How does a binder hold on to a helical surface where greasy leucines lie among charged and polar side chains? It has to cover the former without stranding the latter. That is the problem posed by this site on FliT, a flagellar protein of the Enterobacteriaceae.

Target: MAETIPLYYRELLEMNQAMLDMARQERWDDFVEIASRYVIQKQDILNNSTDALSASEKEELKVLLKQLLDNEAEITRNLRARLDTLKQNLSSIHRGARCSQLYTRHQAPSLH

Starting binder, a 76-residue minibinder: MGKKKKDKKSDKKLKKLKKKYRKTGLVRIFINFLAKATEPLIKYLDGDFDEDFFEEAMEIVMRMIEKAIKLLKKMK

Co-folded model of the target and the binder:
Amino acid sequence: MAETIPLYYRELLEMNQAMLDMARQERWDDFVEIASRYVIQKQDILNNSTDALSASEKEELKVLLKQLLDNEAEITRNLRARLDTLKQNLSSIHRGARCSQLYTRHQAPSLH
Amino acid sequence: MGKKKKDKKSDKKLKKLKKKYRKTGLVRIFINFLAKATEPLIKYLDGDFDEDFFEEAMEIVMRMIEKAIKLLKKMK
Repeated sequence: MAETIPLYYRELLEMNQAMLDMARQERWDDFVEIASRYVIQKQDILNNSTDALSASEKEELKVLLKQLLDNEAEITRNLRARLDTLKQNLSSIHRGARCSQLYTRHQAPSLH
Repeated sequence: MGKKKKDKKSDKKLKKLKKKYRKTGLVRIFINFLAKATEPLIKYLDGDFDEDFFEEAMEIVMRMIEKAIKLLKKMK
């Protein structure tokens, strides 16, 4: 008997697994593109009622949801590391721009 | 003279990097909020939460998602 949870739950897991693979490979442009679809679809799915599911389907759904969370924990750690790198890069460029800005301000009023 | 050419290239790099940082940050926030909504659902399926508590937790998460969508619109 192949009574399984709705296909859209499995499609969500496939995106989740692809996102984890992309994060591990540091394919951040690909990651952001698929992650945008993932969050919209996961929001829709979380709004769905589970009351129509059988006890067997609810158990299957629970296993799937735990898999999503496990993968998302690793994804989130990788995202935090990526954000730290981007923040460091922005701080370097901002300090350069800030120094240039301060230099311009001092030059203008210093004759003065 | 070359100073202006380098400044313009740095401005483009800065703008592109800011966009990446904001987009990546929003994606992390969304994933984190949706994970927080997933935990009450798992506990509800286990029988640990009653329906009222589950609905309250979901309302909080949906409000946070609405705020994040508004932030995404500002980035466009």

Every structure here is computed, and every effect reflects a prediction's score for the interface, not a measurement. Each mutant alters the working design, the best binder so far.

## Position 42

What does I42Q do in the binder's first helix? Predicted binding is greatly reduced. The isoleucine rests against target L65, K66 and L69, and the mutant has no reliable pose. A polar amide probably suits this leucine-rich patch poorly.

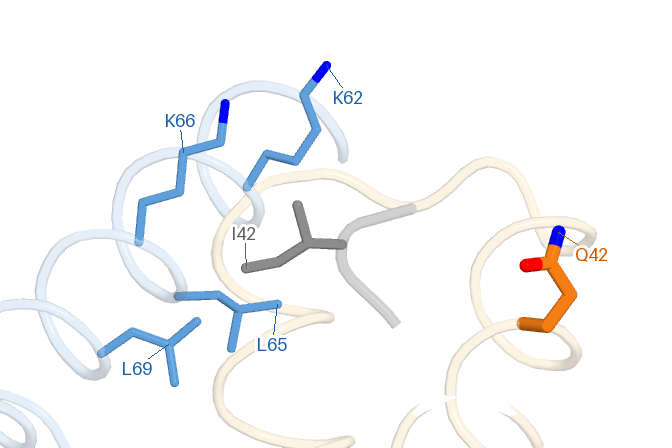
I42Q overlaid on the earlier pose, with the old side chain gray, the new orange, and target K62, L65, K66 and L69 blue. Here and below, any dashes link polar atoms that lie close in one sampled model; the text follows the consensus of the predictions, so the two can differ.

## Position 46

Does D46N, removing a charge from the same helix, matter? Predicted binding is essentially unchanged. A salt bridge to target K62 becomes a hydrogen bond, which appears to serve equally well.

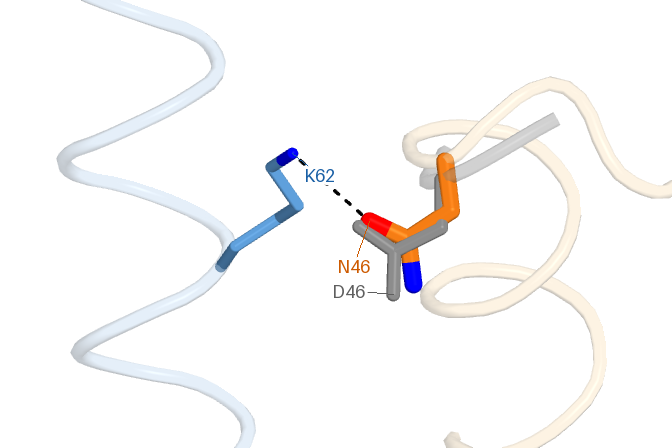
D46N beside target K62.

## Positions 17 and 23

What about L17I with K23D, both in the first helix? This mutant is far inferior by the score and cannot be placed confidently. Binder L17 ordinarily touches target N89 and L90, and binder K23 touches target V32. Altered branching or reversed charge could be responsible.

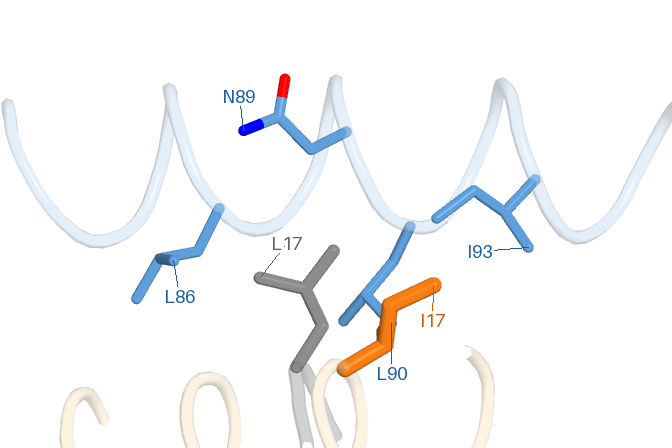
L17I overlaid on the earlier pose, with target L86, N89, L90 and I93.

## Positions 14 and 21

Can that helix trade ring positions, through L14F and Y21L? Predicted binding holds level. The phenylalanine adds target L90 to an existing contact with I93, while the leucine keeps the tyrosine's partners, target L83, L86, K87 and L90. Position 21 apparently needs no ring.

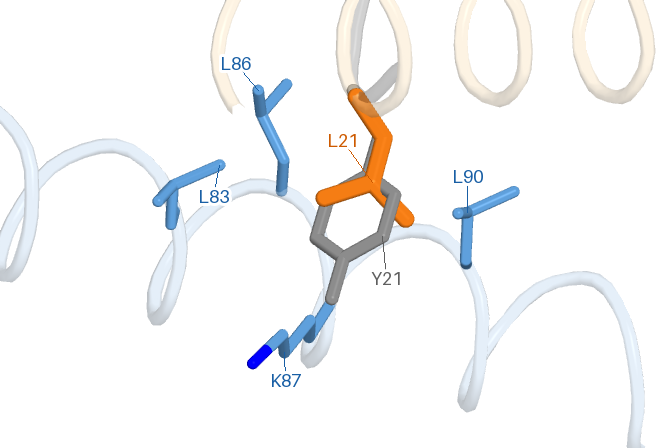
Y21L among target L83, L86, K87 and L90.

## Position 51

What follows from E51K, a charge reversal in the second helix? Predicted binding is improved. The glutamate has no lasting partner, whereas the lysine forms a salt bridge with the target's loop residue D51, the likely source of the gain. This mutant becomes the working design.

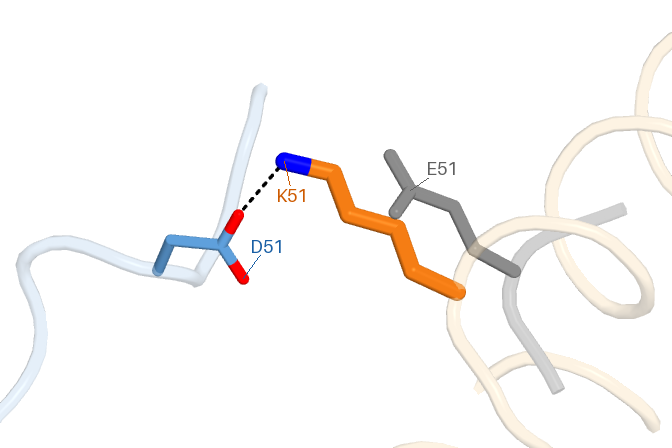
E51K beside target D51.

## Position 34

How does L34Q fare, midway along the first helix? The score hardly moves. The leucine lies against target V39, K42 and Q43. Glutamine still touches the first two, reaches target L46, and hydrogen-bonds to Q43 and the V39 backbone, plausibly compensating for its polarity.

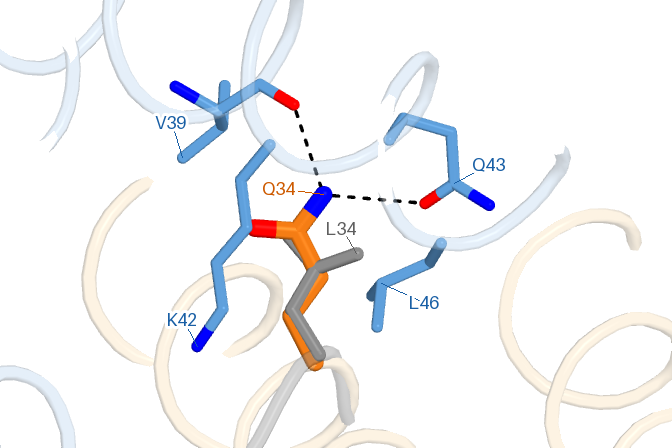
L34Q with target V39, K42, Q43 and L46.

## Positions 18 and 62

Suppose each helix takes one mutation, K18F and M62L? Predicted binding falls sharply, and no dependable pose emerges. In the working design, K18 grazes target L90 and M62 leans on target L46. These modest contacts do not explain the loss.

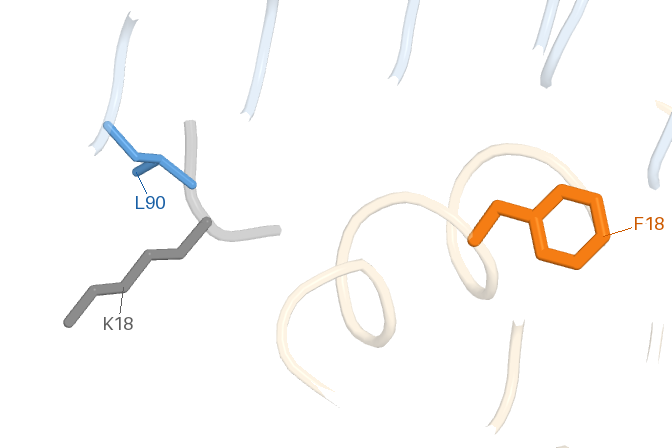
K18F overlaid on the earlier pose, near target L90.

## Positions 38 and 39

What happens when first-helix neighbors change, as T38M and E39D? The mutant is much inferior by the score. Methionine keeps the threonine's contacts with target L65 and L69 and reaches L46, but loses its hydrogen bond to target K42. Aspartate gives up a faint touch on target L69. The missing hydroxyl may matter, though neither mutation is tested alone.

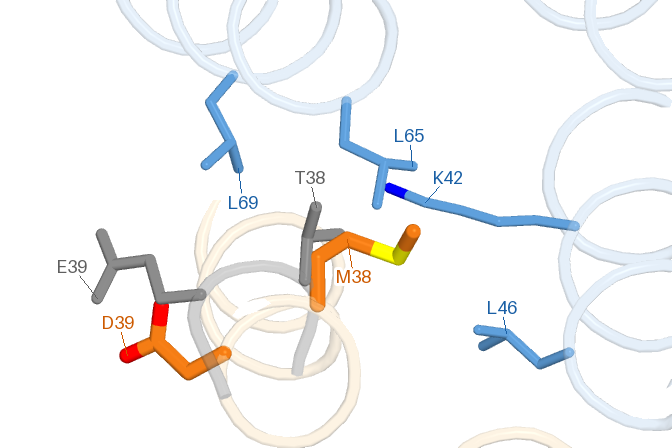
T38M and E39D with target K42, L46, L65 and L69.

## Positions 21 and 64

And Y21R with M64L, one in each helix? Predicted binding stays about the same. Of the tyrosine's four partners, arginine retains only target L90, so broad packing here seems dispensable. Neither side chain at binder position 64 steadily meets the target.

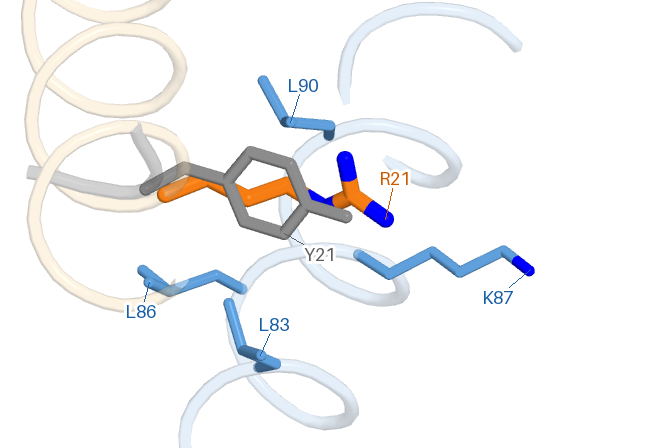
Y21R with target L83, L86, K87 and L90.

## Position 24

Does T24S, trimming a methyl from the first helix, register? By the score, scarcely at all. Serine touches target L83 just as threonine does.

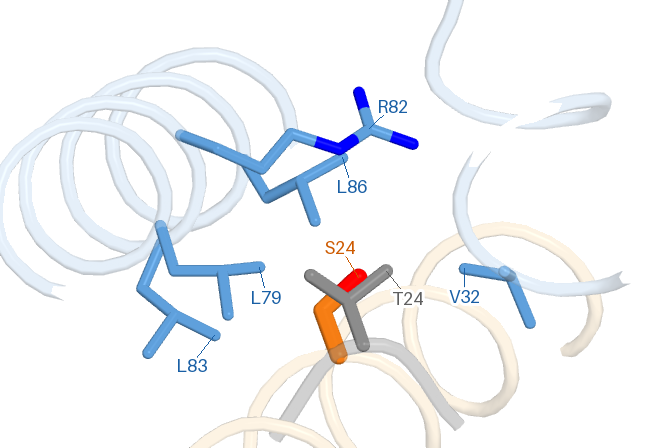
T24S amid target V32, L79, R82, L83 and L86.

## Positions 21 and 45

Where do Y21F and L45N lead, both in the first helix? Predicted binding is heavily reduced, with no trustworthy pose. Binder Y21 normally covers the patch around target L86, and binder L45 nestles against target K58, L61 and K62. Since position 21 has accepted larger changes, suspicion falls on the short, polar asparagine, though it is not isolated.

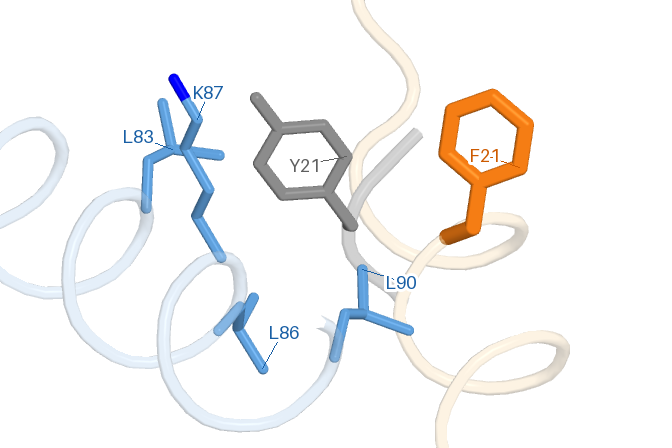
Y21F overlaid on the earlier pose, with target L83, L86, K87 and L90.

## Positions 39 and 66

What if each helix loses an acid, through E39K and E66G? Predicted binding is effectively unchanged. Lysine settles against target L69, which the glutamate only skims, and glycine drops a marginal contact with target Q43. Neither acid looks essential.

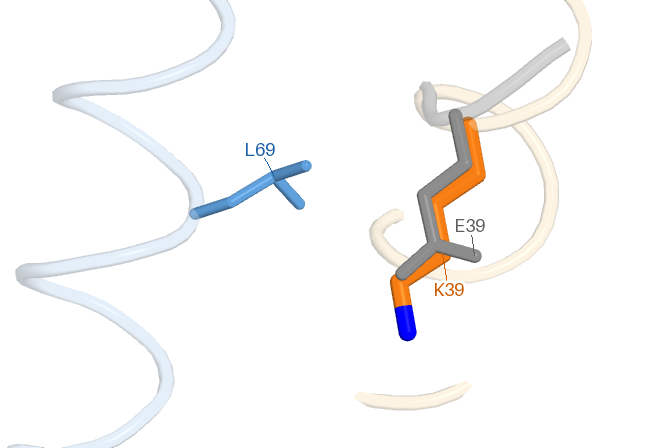
E39K beside target L69.

## Positions 35 and 44

How does the first helix take A35F with Y44L? The mutant is inferior by the score. The alanine only brushes target K42, L69 and E72, whereas phenylalanine meets target M19, E72 and I75 in a shifted pose. Leucine forfeits the tyrosine's hydrogen bond to target D51. Either the added bulk or the lost bond could account for the decline.

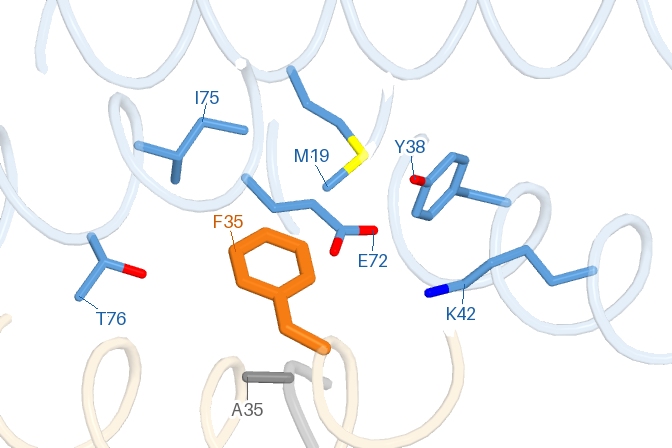
A35F, with the old binder overlaid on the new pose, among target M19, Y38, K42, E72, I75 and T76.

## Position 65

What does I65Q bring to the second helix? Predicted binding is much as before. Contact with target Q43 loosens, suggesting that the isoleucine contributes little there.

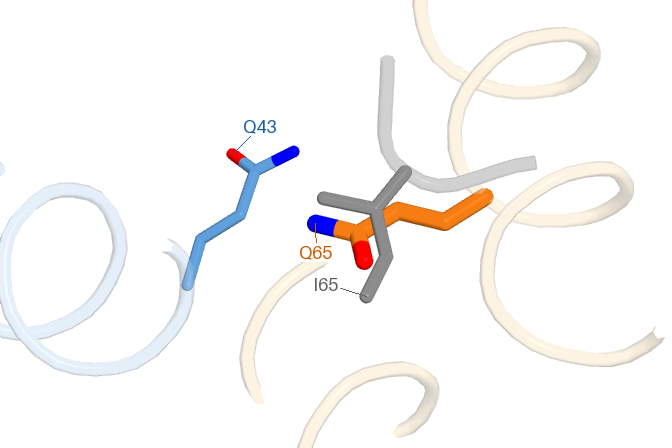
I65Q beside target Q43.

## Position 25

Is anything altered by G25L, adding a side chain to the first helix? The score stays level. Leucine rests on target L83, which glycine hardly reaches, while binder I65 leaves target Q43. Extra contact need not bring a gain.

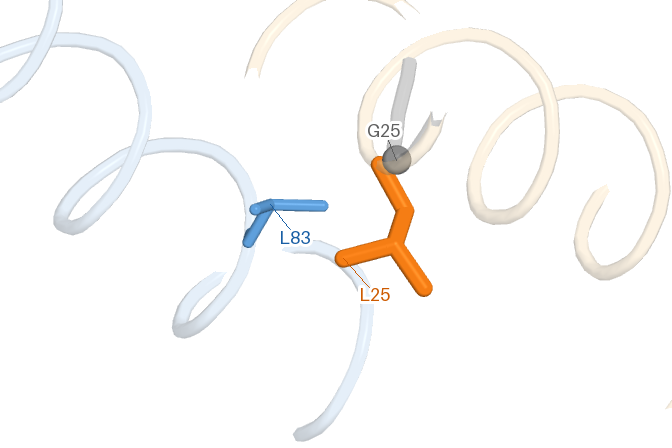
G25L beside target L83.

## Positions 35 and 54

What comes of A35E in the first helix and F54Y in the second? Predicted binding is greatly improved, and this mutant becomes the working design. In place of alanine's glancing contacts, glutamate lies against target T76 and forms a salt bridge with R80. The pose shifts, bringing binder K20 onto target L90 and binder K23 onto target L86. Position 54 makes no steady contact before or after, so the salt bridge is the likelier cause, although the mutations are not separated.

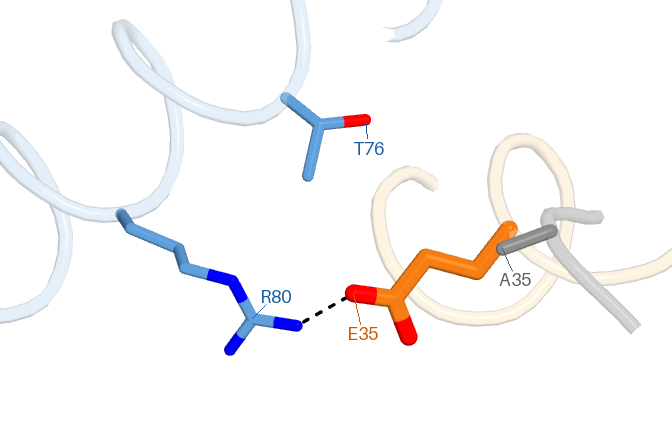
A35E, with the old binder overlaid on the new pose, beside target T76 and R80.

## What the target asks for

The best design carries A35E, E51K and F54Y. It is far superior to the start by the score, with a confidently predicted interface.

Final binder: MGKKKKDKKSDKKLKKLKKKYRKTGLVRIFINFLEKATEPLIKYLDGDFDKDFYEEAMEIVMRMIEKAIKLLKKMK

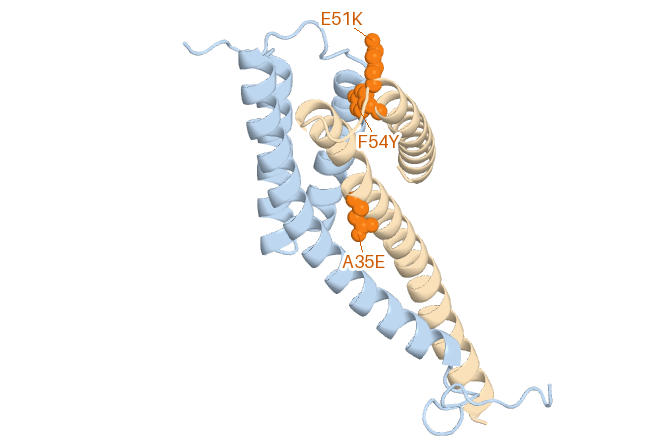
The final complex, with the target pale blue, the binder pale orange and side chains that differ from the start as orange spheres.

The predictions favor a long first helix laying hydrophobic side chains along the target's leucines. Binder I42 covers target L65 and L69 and, less certainly essential, binder L45 covers target L61. Binder V27 and I31 meet target L79, and binder L17 meets target L90, while second-helix M58 and M62 lie near target L46 and Q43.

Around this packing, they favor matched polar partners: lysine at binder 51 for target D51, glutamate at binder 35 for target R80, and either aspartate or asparagine at binder 46 for target K62. The hydroxyls of binder T38 and Y44, bonding to target K42 and D51 respectively, seem worth keeping.

Binder positions 21, 24, 25, 34 and 65 tolerate substitution, at least in the pose where they are tested. The clearest thing to avoid is a polar amide at binder 42. On the weaker evidence of paired mutations, the predictions also discourage asparagine at 45, bulky hydrophobic groups at 35 or 38, and the combinations L17I with K23D and K18F with M62L.